User: The target is an AMP-activated protein kinase glycogen-binding domain-containing protein from bacteria.

Target sequence: MATHNAGKKKVVFSCKANPGDEVFIAGSFNDWEPAAIPLVDEKGDGNFQKTLFLPKGRHEYKFVINGVWSLDTSCPEWTSNGMGSLNSVIDVQ

Starting antibody Fv, numbered sequentially along its heavy (H:) and light (L:) chains: VH: QVQLQQSGAELVRPGTSVKVSCKASGYNFTESSIEWIKQRPGQGLEWIGVILPLIGRTNYNEKFRVKATLTADKSSSTAYMQLSSLTSDDSAVYFCARIEDGYWGQGTLVTVSA VL: DIVMTQAAPSVPVTPGESVSISCRSSKSLLRSDGETYLFWFLQRPGQSPQVLIYRASNRHSGVPDRFSGSGSGTAFTLRISRVEAEDVGVYYCMQDYTRRKTFGSGTRLEIK

Model: All structures and binding effects described here are predicted by computation, not measured.

User: What happens with H:S33D and L:D33N together?

Model: Predicted binding is improved, making this the best design so far. In CDR-H1, H:Asp33 keeps serine's hydrogen bond and packing with the target's Trp78 and also reaches Leu86. In CDR-L1, neutral L:Asn33 gives up a salt bridge to Arg58 but removes a like charge beside Glu60. Elsewhere, L:Arg55 gains a hydrogen bond to the Ser80 backbone. Either change could be responsible.

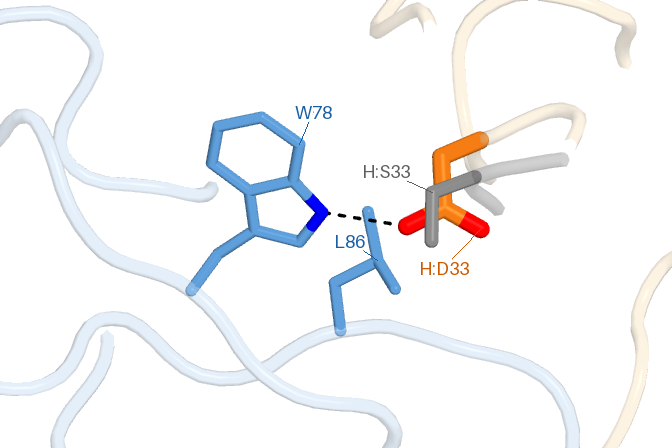
H:S33D near Trp78 and Leu86, with the old side chain gray, the new one orange and target residues blue. In every panel, a dashed line is a polar contact in that particular model; some don't hold up in repeat predictions, and the text doesn't count them.

User: Building on that, what about H:L52M, H:I55R, H:R57K and L:Y97I?

Model: The calculation strongly disfavors them and finds no reliable placement for the antibody. Before, CDR-H2 rests H:Leu52 on Leu71 and Trp78, and H:Ile55 on Thr73, while H:Arg57 hydrogen-bonds to the Thr73 and Cys75 backbone. L:Tyr97 only grazes Arg58. Reshaping so much of CDR-H2 may spoil its fit.

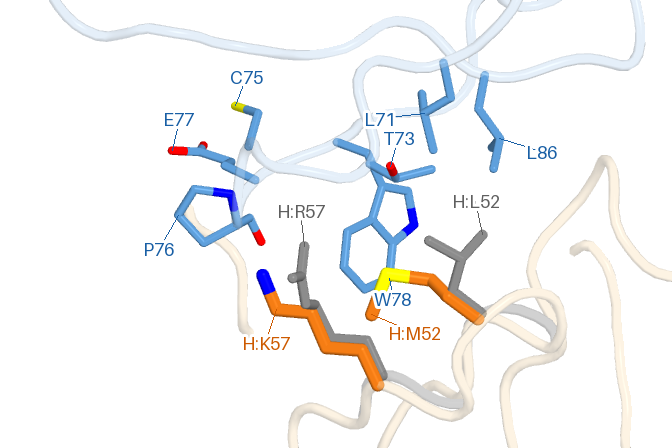
H:R57K and H:L52M overlaid on the earlier pose, near Leu71, Thr73, Cys75 and Trp78.

User: And H:D33E with H:L52M?

Model: Predicted binding is weaker, and the docking is uncertain. Both original residues contact Trp78, so their longer, more flexible replacements may fit poorly around its ring.

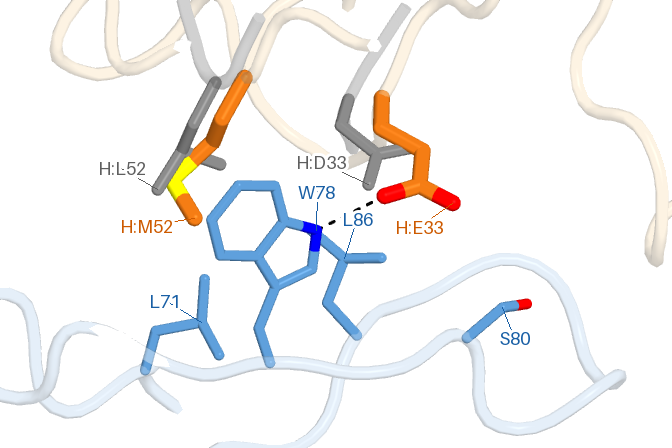
H:L52M and H:D33E with Leu71, Trp78, Ser80 and Leu86.

User: What does L:R99L do?

Model: It leaves predicted binding essentially unchanged and is not kept. This CDR-L3 position trades contact with Glu77 for packing on Trp78, while H:Asp101 and L:Arg55 lose hydrogen bonds to the target's backbone. Gains and losses may cancel.

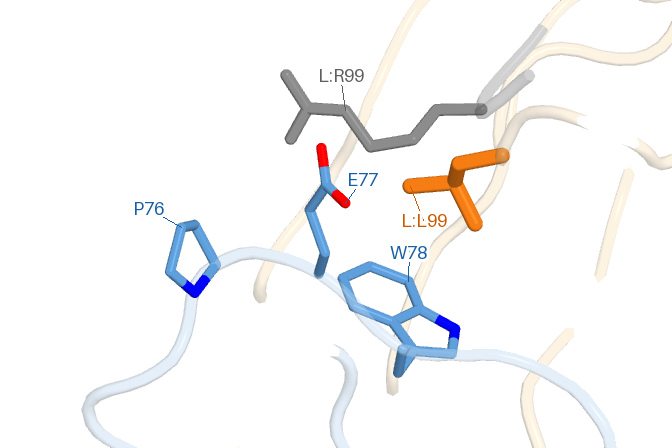
L:R99L beside Pro76, Glu77 and Trp78.

User: Suppose L:R99L comes with H:S32G, L:R31Y and L:Y97W?

Model: The predicted effect is positive, and this becomes the best design so far. L:Tyr31 replaces arginine's salt bridge to Asp91 with a hydrogen bond and still packs against Arg58, now without charge repulsion. That is a plausible source of the gain, though it is not tested alone. L:Leu99 again meets Trp78, H:Gly32 skims Leu86 as serine does, and L:Trp97 finds no lasting contact.

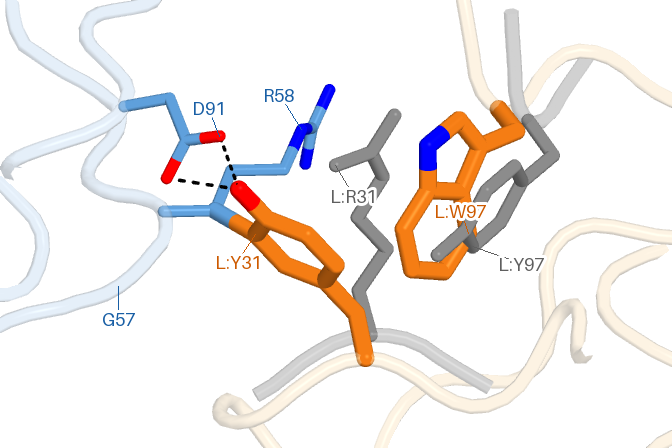
L:R31Y and L:Y97W near Gly57, Arg58 and Asp91.

User: How do H:E31W and L:S32M fare on that design?

Model: Predicted binding is sharply reduced, with no dependable model of the complex. H:Glu31 lies at the fringe of Gly84 to Leu86, and L:Ser32 at the fringe of Lys56 to Arg58. Despite those faint contacts, there may be little room for bulky hydrophobic groups.

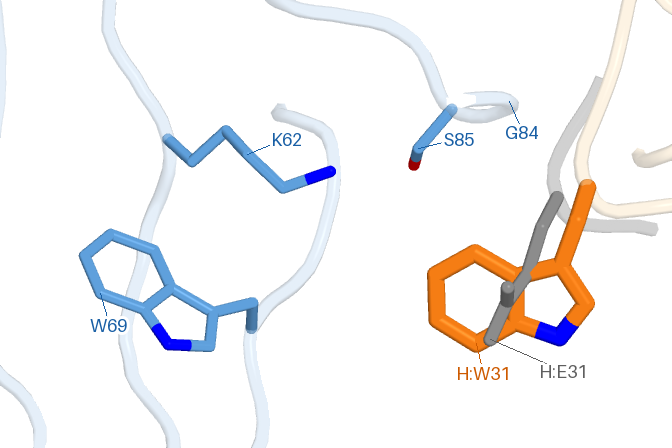
H:E31W with Lys62, Trp69, Gly84 and Ser85.

User: What about L:E35K with L:L99Q?

Model: The predicted effect is neutral, so neither is kept. Position L:35 makes no stable contact with either charge. L:Gln99 packs on Trp78 like leucine and adds a hydrogen bond to its backbone.

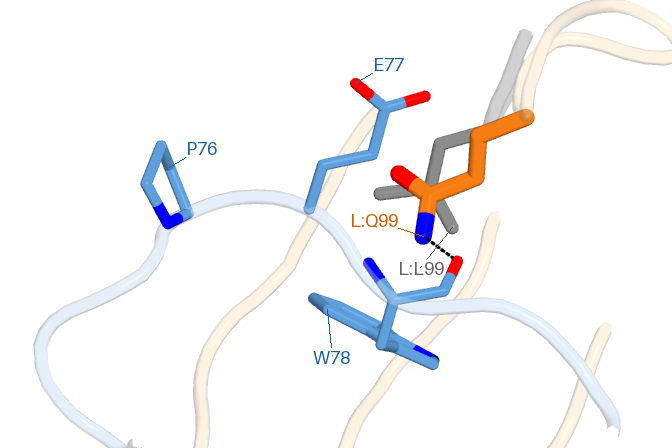
L:L99Q, from the double mutant, with Pro76, Glu77 and Trp78.

User: What if the change is H:G32P?

Model: Predicted binding is much weaker. Glycine only brushes Leu86, and proline has no consistent contact. However, H:Arg57 loses its packing on Pro76, and H:Arg98 its hydrogen bond to the Gly84 backbone. Proline's rigid ring may distort CDR-H1 and shift the antibody.

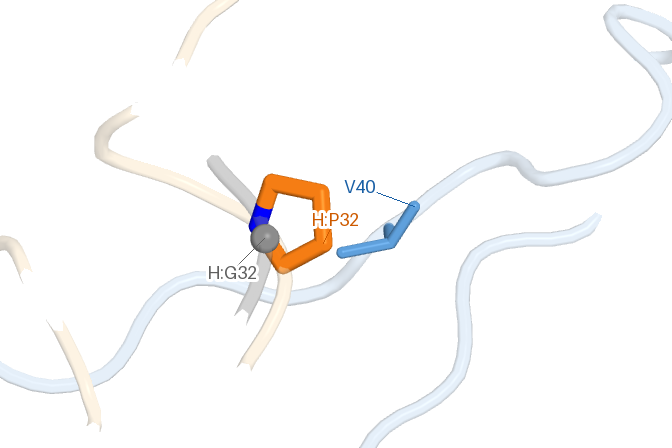
H:G32P near Val40, with the earlier binder overlaid on the new pose.

User: And L:L99Q by itself?

Model: Predicted binding is about the same, and leucine stays. The extra hydrogen bond to the Trp78 backbone appears again, perhaps only repaying the cost of taking a polar group out of water.

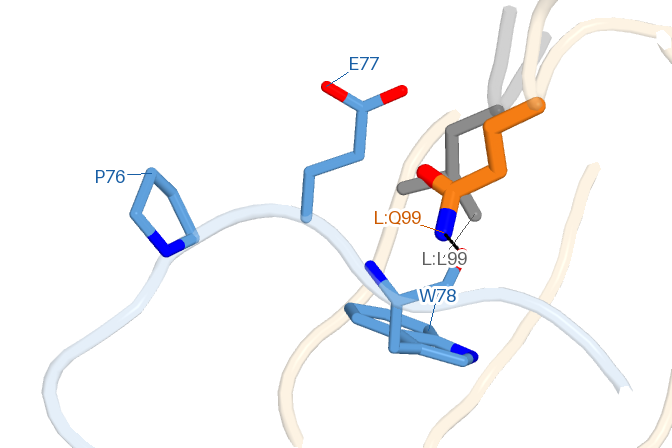
L:L99Q alone, beside Pro76, Glu77 and Trp78.

User: How does H:R57L with H:R98Y turn out?

Model: The predicted effect is strongly negative, and the mutant's position on the target is unresolved. H:Arg57 normally bonds to the Thr73 and Cys75 backbone and lies against Pro76 and Trp78, while H:Arg98 in CDR-H3 bonds to Gly84. Arginine suits exposed backbone carbonyls, and leucine's side chain cannot hydrogen-bond at all, but the two changes are not separated.

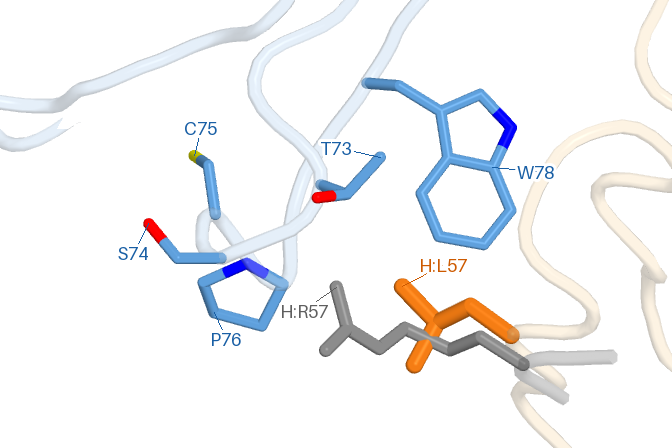
H:R57L overlaid on the earlier pose, near Thr73, Cys75, Pro76 and Trp78.

User: What about H:E31T?

Model: It is heavily disfavored by the calculation, which settles on no clear binding mode. Glutamate's marginal contacts with Gly84, Ser85 and Leu86 do not explain this.

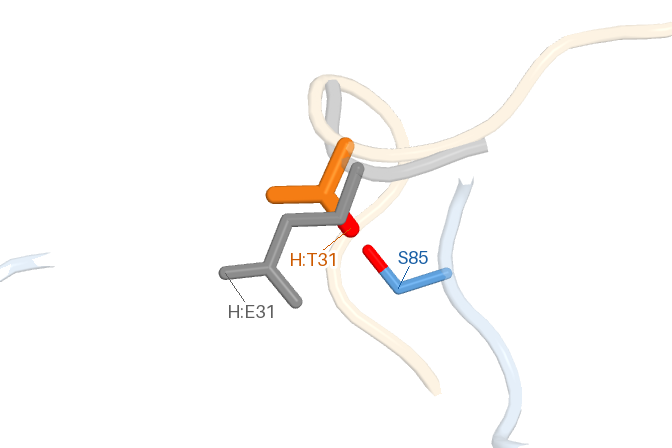
H:E31T overlaid on the earlier pose beside Ser85.

User: And H:D33P?

Model: Predicted binding is greatly reduced, and no trustworthy complex emerges. Proline cannot reproduce aspartate's side-chain hydrogen bond to Trp78, and it may also bend the loop away from Trp78 and Leu86.

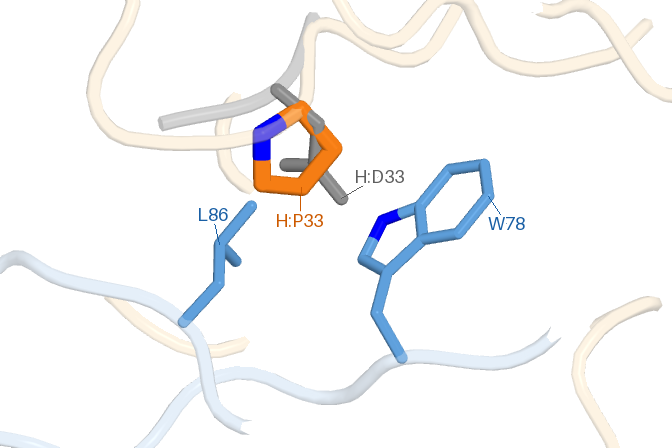
H:D33P overlaid on the earlier pose with Trp78 and Leu86.

User: What comes of combining H:R98M, L:S32R, L:N33F and L:Y37N?

Model: Predicted binding is far weaker, with the docking left in doubt. The mutant removes the side chains that hydrogen-bond to Gly84 (H:Arg98) and Arg58 (L:Tyr37). It also puts bulk and positive charge where L:Ser32 and L:Asn33 lightly touch Arg58. Any of these could contribute.

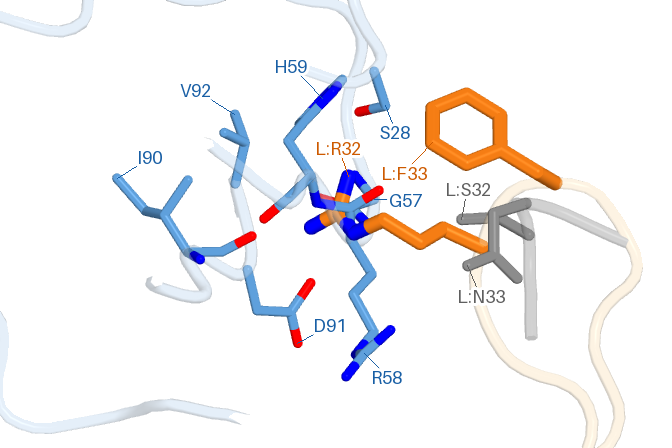
L:S32R and L:N33F overlaid on the earlier pose, near Ser28, Arg58, His59 and Asp91.

User: How about H:G32Y, H:D33W, H:R57Q and L:R55T?

Model: This set is strongly disfavored by the calculation and yields no credible arrangement. Large aromatics may crowd the space H:Gly32 and H:Asp33 occupy near Trp78 and Leu86, and glutamine may fall short of H:Arg57's backbone partners. L:Arg55, in CDR-L2, has only a glancing contact with Thr79 to lose.

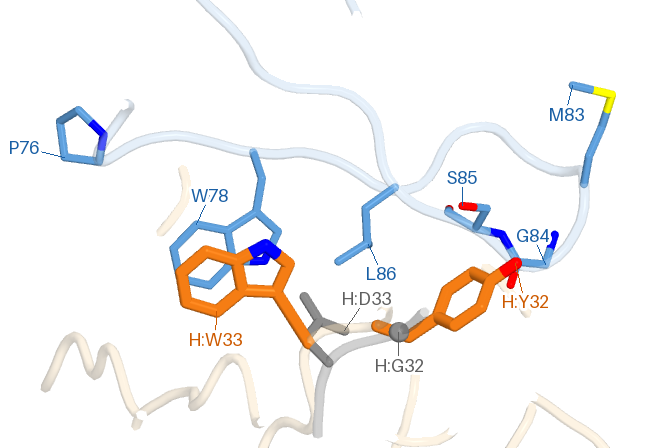
H:D33W and H:G32Y overlaid on the earlier pose, near Trp78, Met83, Gly84 and Leu86.

User: What does L:Y37R do?

Model: Predicted binding is much stronger, giving a new best design so far. Tyrosine at this CDR-L1 position packs against Arg58 and hydrogen-bonds to it. Arginine instead forms a salt bridge with Glu60 and a hydrogen bond to Thr79. Its neighbors also engage: L:Tyr31 hydrogen-bonds to Arg58, and L:Ser32 pairs backbone to backbone with Arg58 while touching His59. Matching Glu60's charge seems to seat the whole loop better.

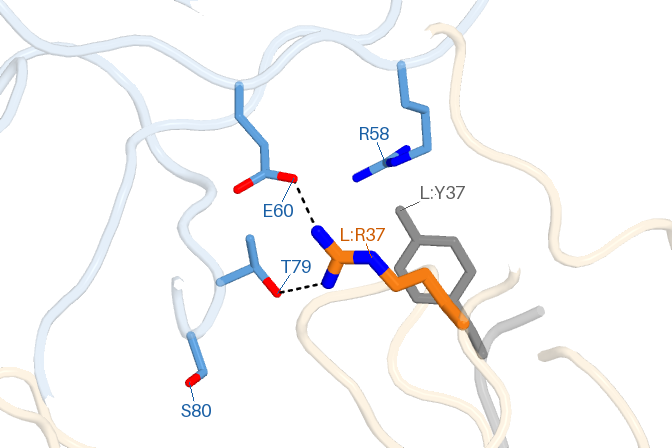
L:Y37R with Arg58, Glu60, Thr79 and Ser80.

User: With that in place, what about H:N28D?

Model: Predicted binding is effectively unchanged, so it is not adopted. Neither residue at this CDR-H1 position holds a contact, which probably leaves the added charge with little to act on.

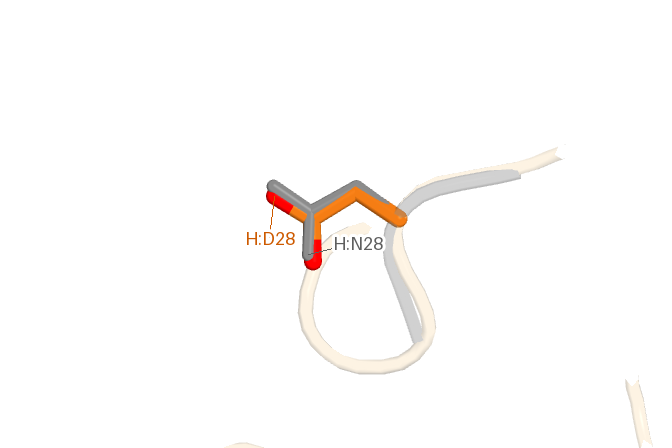
H:N28D, with no target residue close enough to draw.

User: And L:S32F?

Model: The predicted effect is large and negative. Phenylalanine packs against Ser28, Arg58, His59 and Glu60, but serine's hydrogen bonds to the Lys56 and Arg58 backbone disappear. H:Asp101 also loses its bond to Ser80. The ring may wedge the loop out of position, costing more than its packing returns.

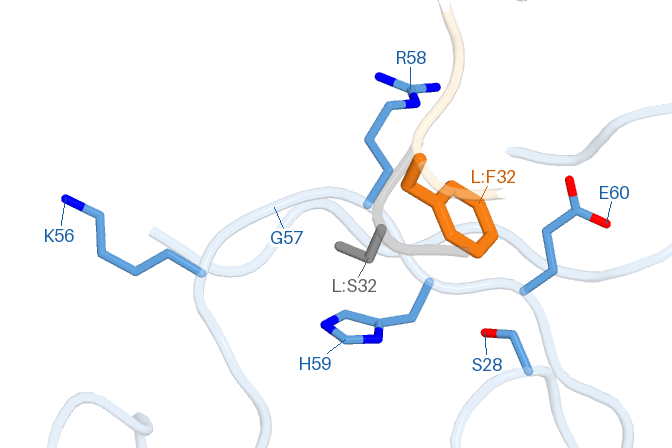
L:S32F with Ser28, Lys56, Arg58, His59 and Glu60.

User: What happens with H:D33S and H:L54Q?

Model: Predicted binding barely moves, and the pair is not kept. H:Ser33 preserves the Trp78 hydrogen bond and packs there instead of on Leu86, while H:Arg98 loses its Gly84 bond. Position H:54 stays peripheral, near Thr73. This suggests that H:33 needs a small hydrogen-bonding group more than a charge.

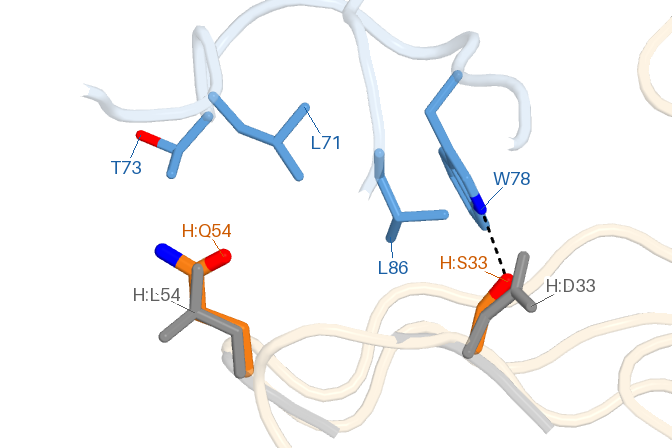
H:D33S and H:L54Q with Leu71, Thr73, Trp78 and Leu86.

User: Which design is best overall, and what does this target want?

Model: The best carries H:S32G, H:S33D, L:R31Y, L:D33N, L:Y37R, L:Y97W and L:R99L. Its predicted binding is much stronger than the starting antibody's, and its interface is modelled with confidence.

Final sequence: VH: QVQLQQSGAELVRPGTSVKVSCKASGYNFTEGDIEWIKQRPGQGLEWIGVILPLIGRTNYNEKFRVKATLTADKSSSTAYMQLSSLTSDDSAVYFCARIEDGYWGQGTLVTVSA VL: DIVMTQAAPSVPVTPGESVSISCRSSKSLLYSNGETRLFWFLQRPGQSPQVLIYRASNRHSGVPDRFSGSGSGTAFTLRISRVEAEDVGVYYCMQDWTLRKTFGSGTRLEIK

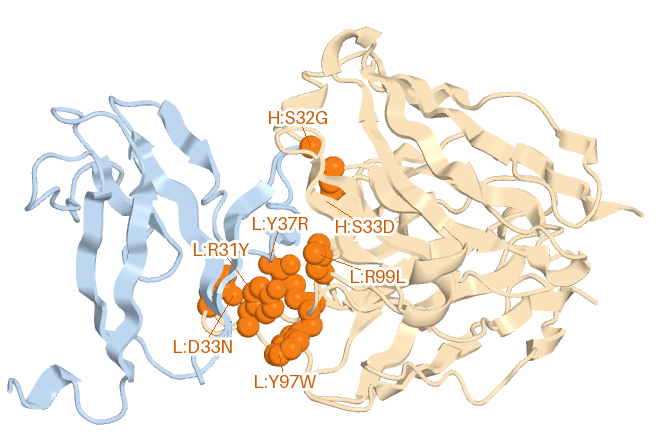
The whole final complex, with the target pale blue, the binder pale orange and side chains that differ from the start as orange spheres.

Around the target's Trp78, the predictions favor a short hydrogen-bonding residue at H:33 and hydrophobic packing from H:Val50 and H:Leu52. Nearby, H:Ile55 covers Thr73, H:Arg57 and H:Arg98 bond to exposed backbone, and H:Asp101 bonds to Ser80. These are best retained, though most are not tested singly. At L:99, leucine and glutamine serve about equally.

Around Arg58 and Glu60, the predictions favor arginine at L:37 to pair with Glu60, the clearest single gain. They also favor small, polar serine at L:32 against the backbone, and designs with uncharged L:Tyr31 and L:Asn33 beside Arg58.

They disfavor proline at H:32 or H:33, bulk at L:32, extensive rebuilding of CDR-H2 and, for unclear reasons, replacing H:Glu31. Added contacts help little if they displace the hydrogen bonds already there.